Scientist: The target is archaeal translation initiation factor 1A: MGKNEGRTHDSRRGAPVSYQTKMPNNGEVVGRVSKIVGSTRFLVDCSDGNQRLCIIPGRLRRRFWIKENDVVLVKPWSVQANERGDIVWRYSLMDISKLKNMNMIS

The starting binder is a nanobody: EVQLVESGGRLVRTGGSLRLSCAASGFTSSIKMIGWFRQAPGKEREVVAAITWRAGFAWHADFVKGRFTISRDNAKNTVYLQMNSLKPEDTAVYYCAARVSSPSGRGPENYAYWGQGTQVTVSS

Folding the sequences together gives this model.
Amino acid sequence: MGKNEGRTHDSRRGAPVSYQTKMPNNGEVVGRVSKIVGSTRFLVDCSDGNQRLCIIPGRLRRRFWIKENDVVLVKPWSVQANERGDIVWRYSLMDISKLKNMNMIS
Amino acid sequence: EVQLVESGGRLVRTGGSLRLSCAASGFTSSIKMIGWFRQAPGKEREVVAAITWRAGFAWHADFVKGRFTISRDNAKNTVYLQMNSLKPEDTAVYYCAARVSSPSGRGPENYAYWGQGTQVTVSS
């Protein structure tokens, strides 16, 4: 059974639809967390070659335990776009394998 | 400001393997990406693979996918190209190149610094 990590075991069994790896769009980039610099702040080395100081929104902070070397999806800010961004997703090992196969990461 | 030196090119048989090295020196903190390119006689220089300097995210051209692997060792300021299942059409001078600007494409025009090249020859 494919696993969607989530809520309680009892409220949900199996996936109702096919799951797709969340892909970058509209200027989003893939990144690797190089350093944790605060409870919501991370240095991220991104697939476009930039290192960004990123934040994770509060609603995602409790869902994702972000650690060094995690692969994340980053939305650069509209200002300081090469230096700052938001973490909008954390990739699972399965997702990372798909990204590698699509030449998105190594 | 950035110097690149390729090594490892030689004659190998079809089906053989070879690892190329690209040693970077100078102001390497400015490097955003390293790319491997190749140029066969009478042909245009073409991108083979590229890797981000800090994060190690790699991209490979479709014609080498599954056969070549780019990697890096930042402790040695060196990028590698592992070449497996070599074919005669892989015969070329291989160059490494560095870009210091944000990526906007994969072509050689986006790379400011170049090595002198290393010859790879694949015999039948």

How does it sit?

Colleague: Every structure and outcome here is a model's prediction, not a measurement. Numbering is sequential along each chain. In the binder's CDR2 loop, Phe57 lies across target Val30, Gly31, Arg32, Cys46, Ser47 and Ile105, while Arg54 forms a salt bridge with target Asp45. In CDR1, Lys32 hydrogen-bonds to target Asn50.

Scientist: Binder Thr52 rests on target Ser47, and binder Ser102 grazes target Asn50. Give me a call on T52M with S102K: keep, cut, or indifferent?

Colleague: Cut; predicted binding worsens. No reliable pose emerges. Methionine may be too long here, but either swap could be responsible.

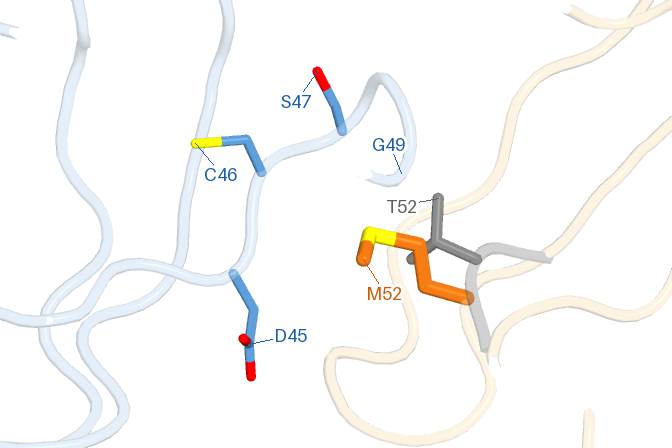
T52M beside target Asp45, Cys46, Ser47 and Gly49, with the old side chain gray, the new one orange and target residues blue. Throughout, dashed lines are the polar contacts of just the one model drawn; the description keeps to bonds found in a majority of the models.

Scientist: Binder Ala55 meets target Asp45 and bonds through its backbone to target Arg32. Binder Ala58 skims the target's tail, Asn103 to Ser106. Would A55H with A58R compromise the hold?

Colleague: Yes, it is predicted to loosen. The mutant's placement is uncertain, though one of the larger side chains may lack room.

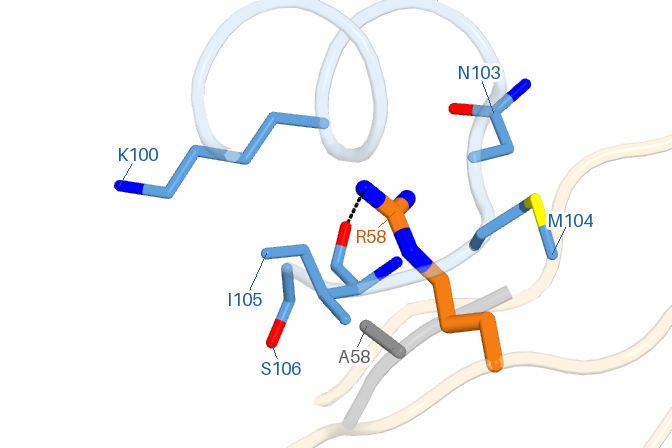
A58R with target Lys100 and Asn103 to Ser106.

Scientist: Binder Trp59 just reaches target Asn103. Is W59Y, with A55W beside target Arg32 and Asp45, bad news?

Colleague: Yes, bad news for modelled binding. There is no trustworthy pose to explain it, but enlarging Ala55 is again a suspect.

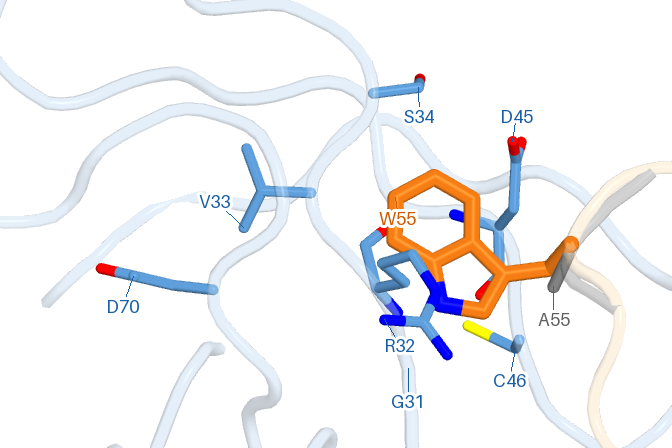
A55W laid onto the earlier pose, near target Arg32, Ser34 and Asp45.

Scientist: Good or bad for binding: A55E, next to target Asp45, with F57H, replacing the ring that spans target Val30 and Ile105?

Colleague: Bad, in the prediction, with no settled pose. Glutamate could repel target Asp45, and polar histidine could suit that patch less than phenylalanine does.

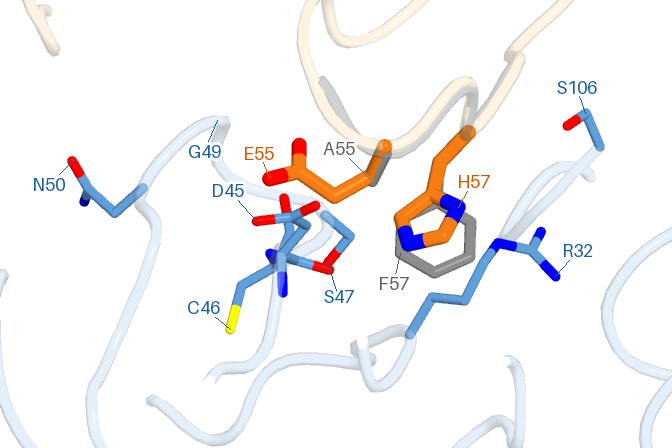
F57H and A55E laid onto the earlier pose, near target Arg32, Asp45, Cys46 and Ser47.

Scientist: I'm worried W59Y alone, at that light contact with target Asn103, might wreck binding. Should I be?

Colleague: No, it seems to leave predicted binding alone. Tyrosine brushes the same residue, which points to A55W as the trouble in the earlier pair.

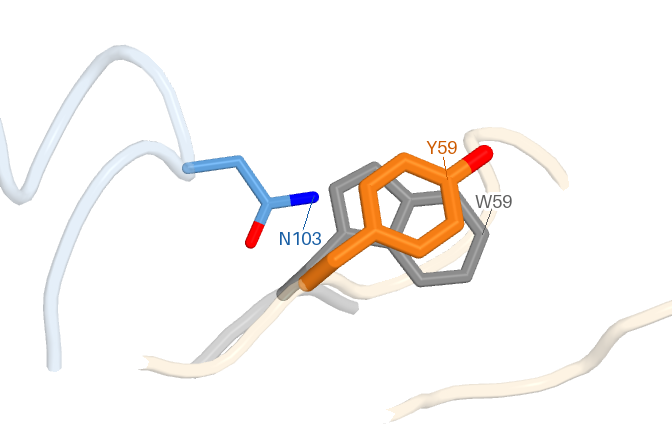
W59Y beside target Asn103.

Scientist: Tell me whether A58W, where alanine skims the target's tail, binds better or worse than the running best.

Colleague: Neither; computed binding looks about equal. Tryptophan lies against target Asn103, Ile105 and Ser106, so bulk apparently fits without adding much.

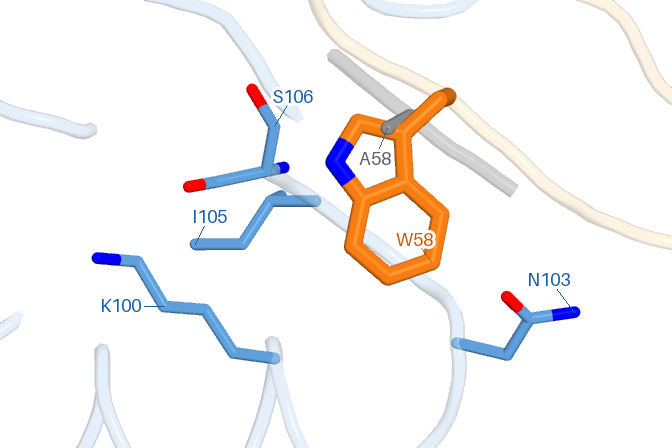
A58W with target Lys100, Asn103, Ile105 and Ser106.

Scientist: K32F removes the lysine that bonds to target Asn50. Keep, cut, or indifferent?

Colleague: Cut; expected binding worsens, and the start remains the running best. The pose is unresolved, but a plausible cause is that phenylalanine's ring cannot supply that hydrogen bond.

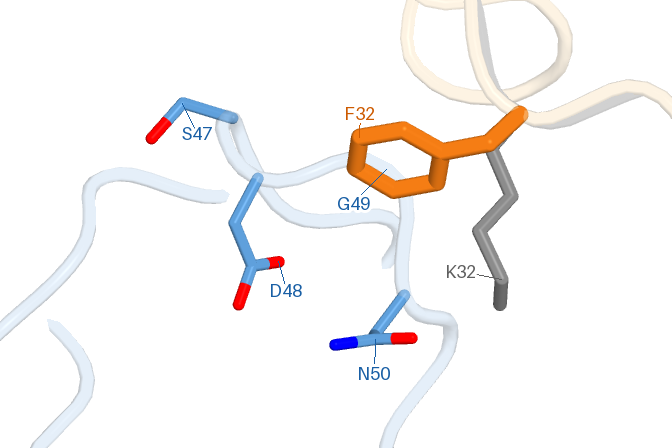
K32F laid onto the earlier pose, near target Ser47 to Asn50.

Scientist: Pro103, in the binder's CDR3, has no lasting target contact. Would P103S compromise the hold?

Colleague: Unlikely; the predicted hold tightens greatly, making this the running best. The backbone of binder Ser103 bonds to target Asn50, and binder Arg99 gains bonds to target Asn50 and the backbone of target Asp48. Proline restricts the backbone and lacks an amide hydrogen, so replacing it probably lets the loop settle against the target.

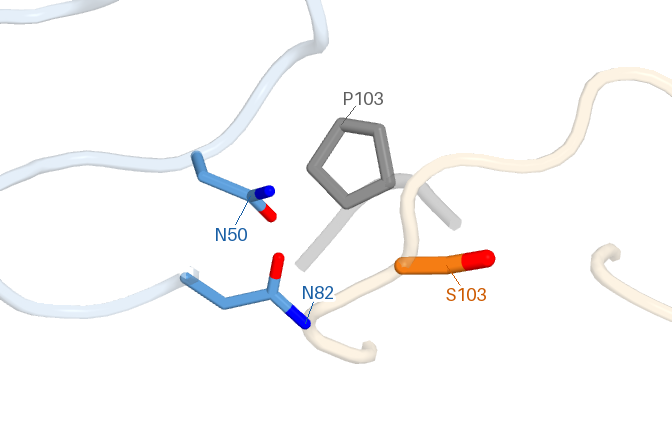
P103S near target Asn50 and Asn82, with the old binder laid onto the new pose.

Scientist: Binder Ala58 still only brushes the target's tail, and binder Ser101 grazes target Asn50. Is A58T with S101M bad news?

Colleague: No, good news for predicted binding, and both carry forward. Binder Thr58 bonds to the backbone of target Asn103, pairs backbone to backbone with target Met104, and rests on target Ser106. Binder Met101 makes no steady contact. Threonine's hydroxyl looks useful for securing the tail, though neither swap appears alone.

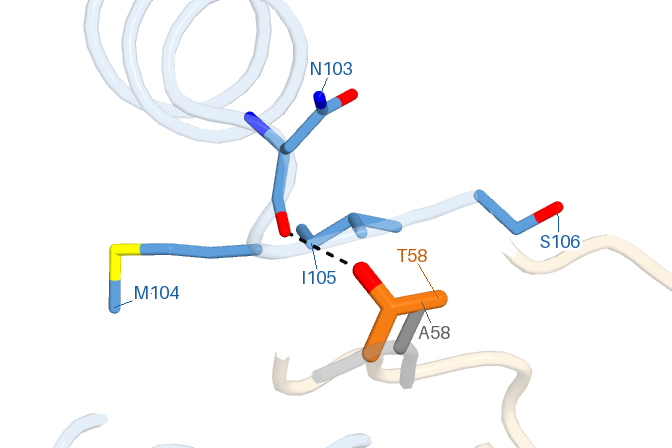
A58T with target Asn103 to Ser106.

Scientist: Binder Lys32 now merely grazes target Gly49, while binder Gly56 shares a backbone hydrogen bond with target Ser106. Good or bad: K32R with G56R?

Colleague: Good, as modelled, and this becomes the running best. Binder Arg56 keeps the backbone bond and also presses against target Ser106, which gains a bond from the backbone of binder framework Arg72. Binder Arg32 only skims target Gly49, Asn50 and Gln51. A better-held tail may explain the gain, but the swaps cannot be separated.

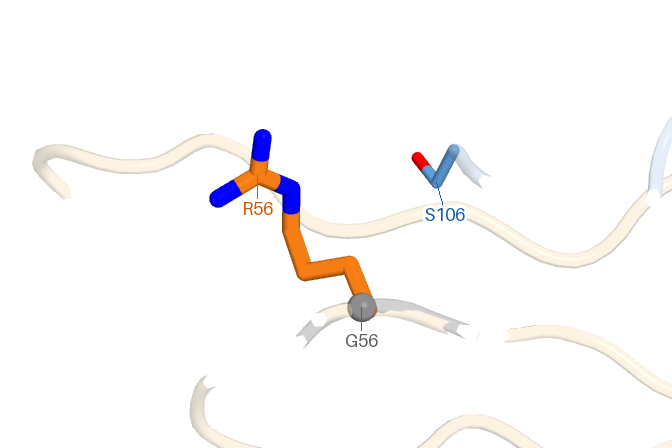
G56R beside target Ser106.

Scientist: Binder Thr58 holds the tail, and binder Arg99 bonds to target Asp48, Gly49 and Asn50. I'm worried T58F with R99T might wreck binding. Should I be?

Colleague: Yes, binding is predicted to worsen sharply. Binder Phe58 touches only target Ser106, and binder Thr99 has no stable contact. Binder Arg56 also lets go of target Ser106, and binder Ala55 of target Arg32. Losing hydrogen bonds from two loops at once is the likely cost.

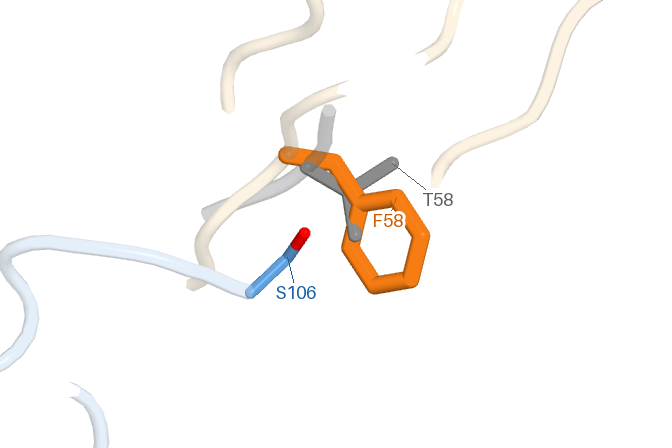
T58F near target Ser106, with the old binder laid onto the new pose.

Scientist: Pair that same tail swap, T58F, with S103R, where serine's backbone bonds to target Asn50. Better or worse than the running best?

Colleague: Far worse, by prediction. Binder Arg103 keeps the backbone bond, and binder Ser104 gains a bond to target Asn82. Binder Phe58 covers the tail and still pairs with target Met104, but threonine's bond to target Asn103 is gone. Target Ser106 also loses its packing with binder Arg56 and its bond to binder Arg72. That suggests a loosened tail, without clearing S103R.

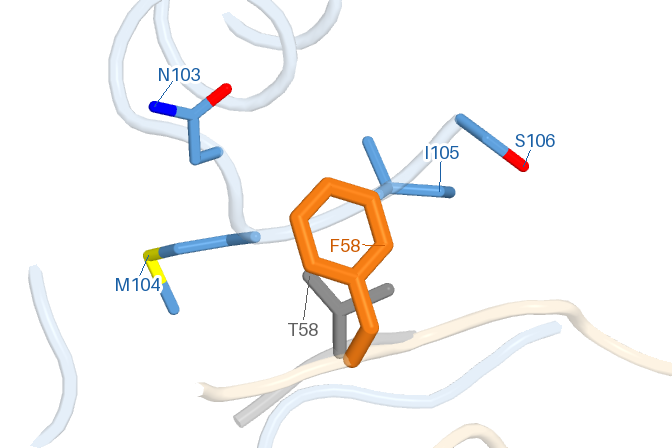
T58F with target Asn103 to Ser106.

Scientist: Binder Arg32 skims target Gly49 to Gln51, and binder Arg54 makes the salt bridge to target Asp45. Your call on R32L with R54H?

Colleague: Indifferent; computed binding is flat, so neither is kept. Binder Leu32 leans on target Gln51, while binder His54 scarcely reaches target Asp45. Either the salt bridge matters little or the new packing offsets its loss.

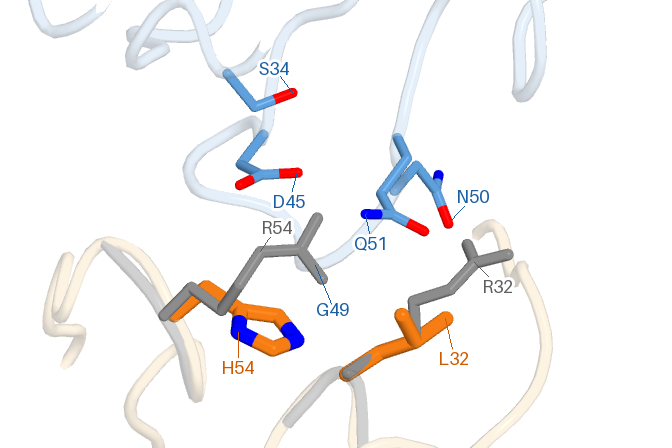
R32L and R54H with target Asp45 and Gly49 to Gln51.

Scientist: Met33, in the binder's CDR1, lies against target Asp48 and Gly49. Would M33Y compromise the hold?

Colleague: Yes, severely, in the model. Tyrosine keeps those contacts and adds a bond to the backbone of target Ser47, but binder Phe57 comes off target Cys46. The rigid ring may nudge the interface out of position where flexible methionine adapts.

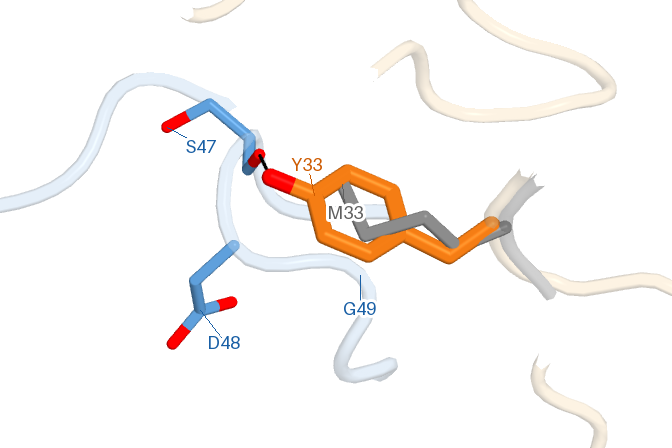
M33Y with target Ser47, Asp48 and Gly49.

Scientist: Binder Ser104 lightly touches target Asn82. Is S104N bad news?

Colleague: No, predicted binding is about level, and the running best stands. Asparagine forms a hydrogen bond to target Asn82, perhaps only replacing bonds that both would make with water.

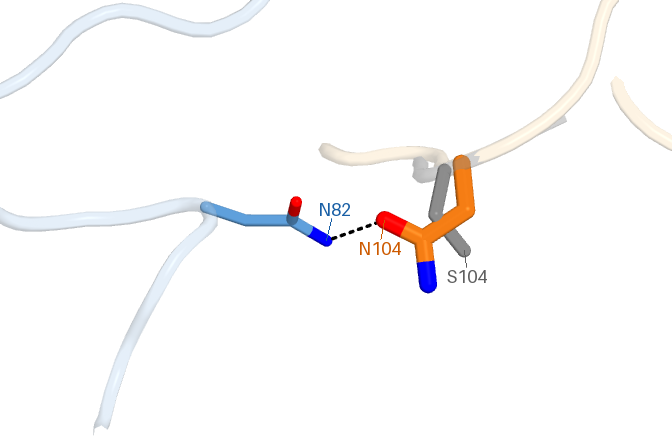
S104N beside target Asn82.

Scientist: Binder Thr52 rests on target Ser47, and binder Phe57's patch now includes target Val71. Good or bad: T52R with F57I?

Colleague: Very bad for expected binding. Binder Arg52 adds a salt bridge to target Asp45 and bonds to the target backbone at Cys46, Gly49 and Asn50. However, binder Ile57 misses target Cys46, Val71 and Ile105, the tail contacts rearrange, and binder Arg99 loses its bond to target Gly49. The new polar contacts may not repay the lost ring, or arginine may itself displace its neighbors.

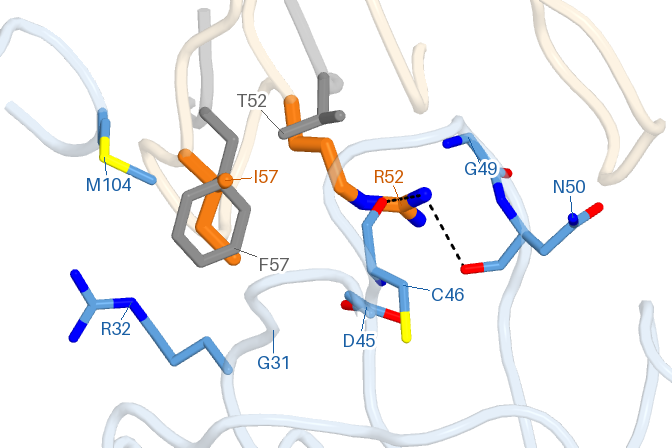
F57I and T52R with target Gly31, Arg32, Asp45, Cys46, Gly49 and Asn50.

Scientist: F57E changes the ring on that patch, and S102I changes a serine grazing target Asn50, Asn82 and Glu83. Should I worry?

Colleague: Yes, predicted binding falls steeply, leaving no dependable pose. Burying a charge against target valines and isoleucine is the likelier problem, although S102I may contribute.

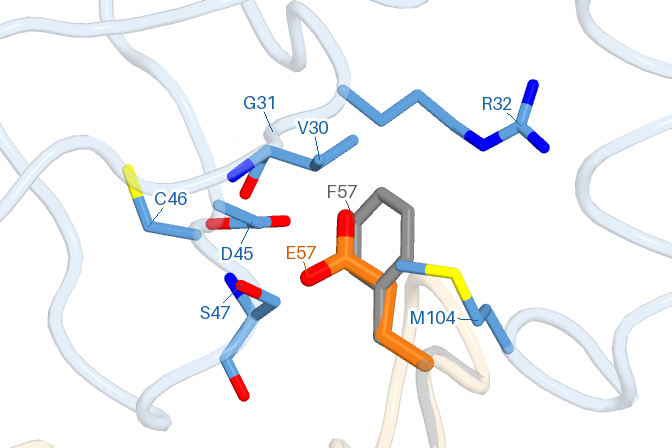
F57E laid onto the earlier pose, near target Val30 to Arg32 and Asp45 to Ser47.

Scientist: Which design ranks highest overall?

Colleague: The one carrying K32R, G56R, A58T, S101M and P103S. Its interface is confidently modelled, and it is predicted to bind far better than the start: EVQLVESGGRLVRTGGSLRLSCAASGFTSSIRMIGWFRQAPGKEREVVAAITWRARFTWHADFVKGRFTISRDNAKNTVYLQMNSLKPEDTAVYYCAARVMSSSGRGPENYAYWGQGTQVTVSS

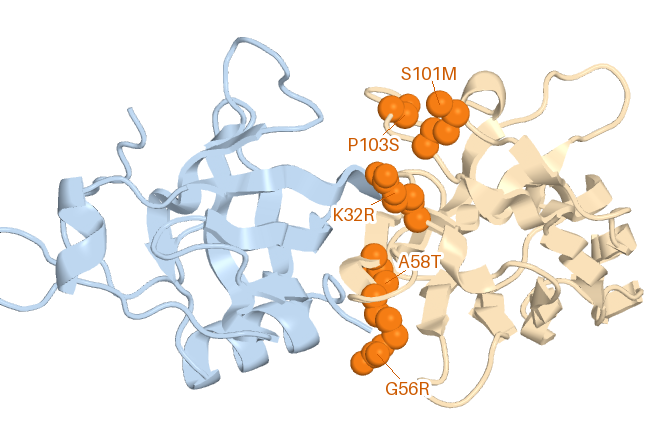
The final complex, with the target pale blue, the binder pale orange and side chains that differ from the start as orange spheres.

Scientist: So what does this target want from a binder?

Colleague: The predictions favor a nonpolar aromatic ring at binder position 57, covering the target patch around Val30, Cys46, Val71 and Ile105, with small neighbors at binder positions 52 and 55. They favor holding the target's tail by its backbone, using binder Thr58's hydroxyl and main chain, supported by binder Arg56 and Arg72. Along target Asp48 to Asn50, they favor the binder's flexible Met33, its long hydrogen-bond donor Arg99, and serine in place of proline at 103.

They argue against tyrosine at binder position 33, and against phenylalanine at 32 while lysine there bonds to target Asn50. Less directly, since those swaps come in pairs, they disfavor bulk at 52 or 55, smaller or polar residues at 57, phenylalanine at 58 and a short side chain at 99. An added contact alone does not ensure better predicted binding, especially when it disturbs existing ones.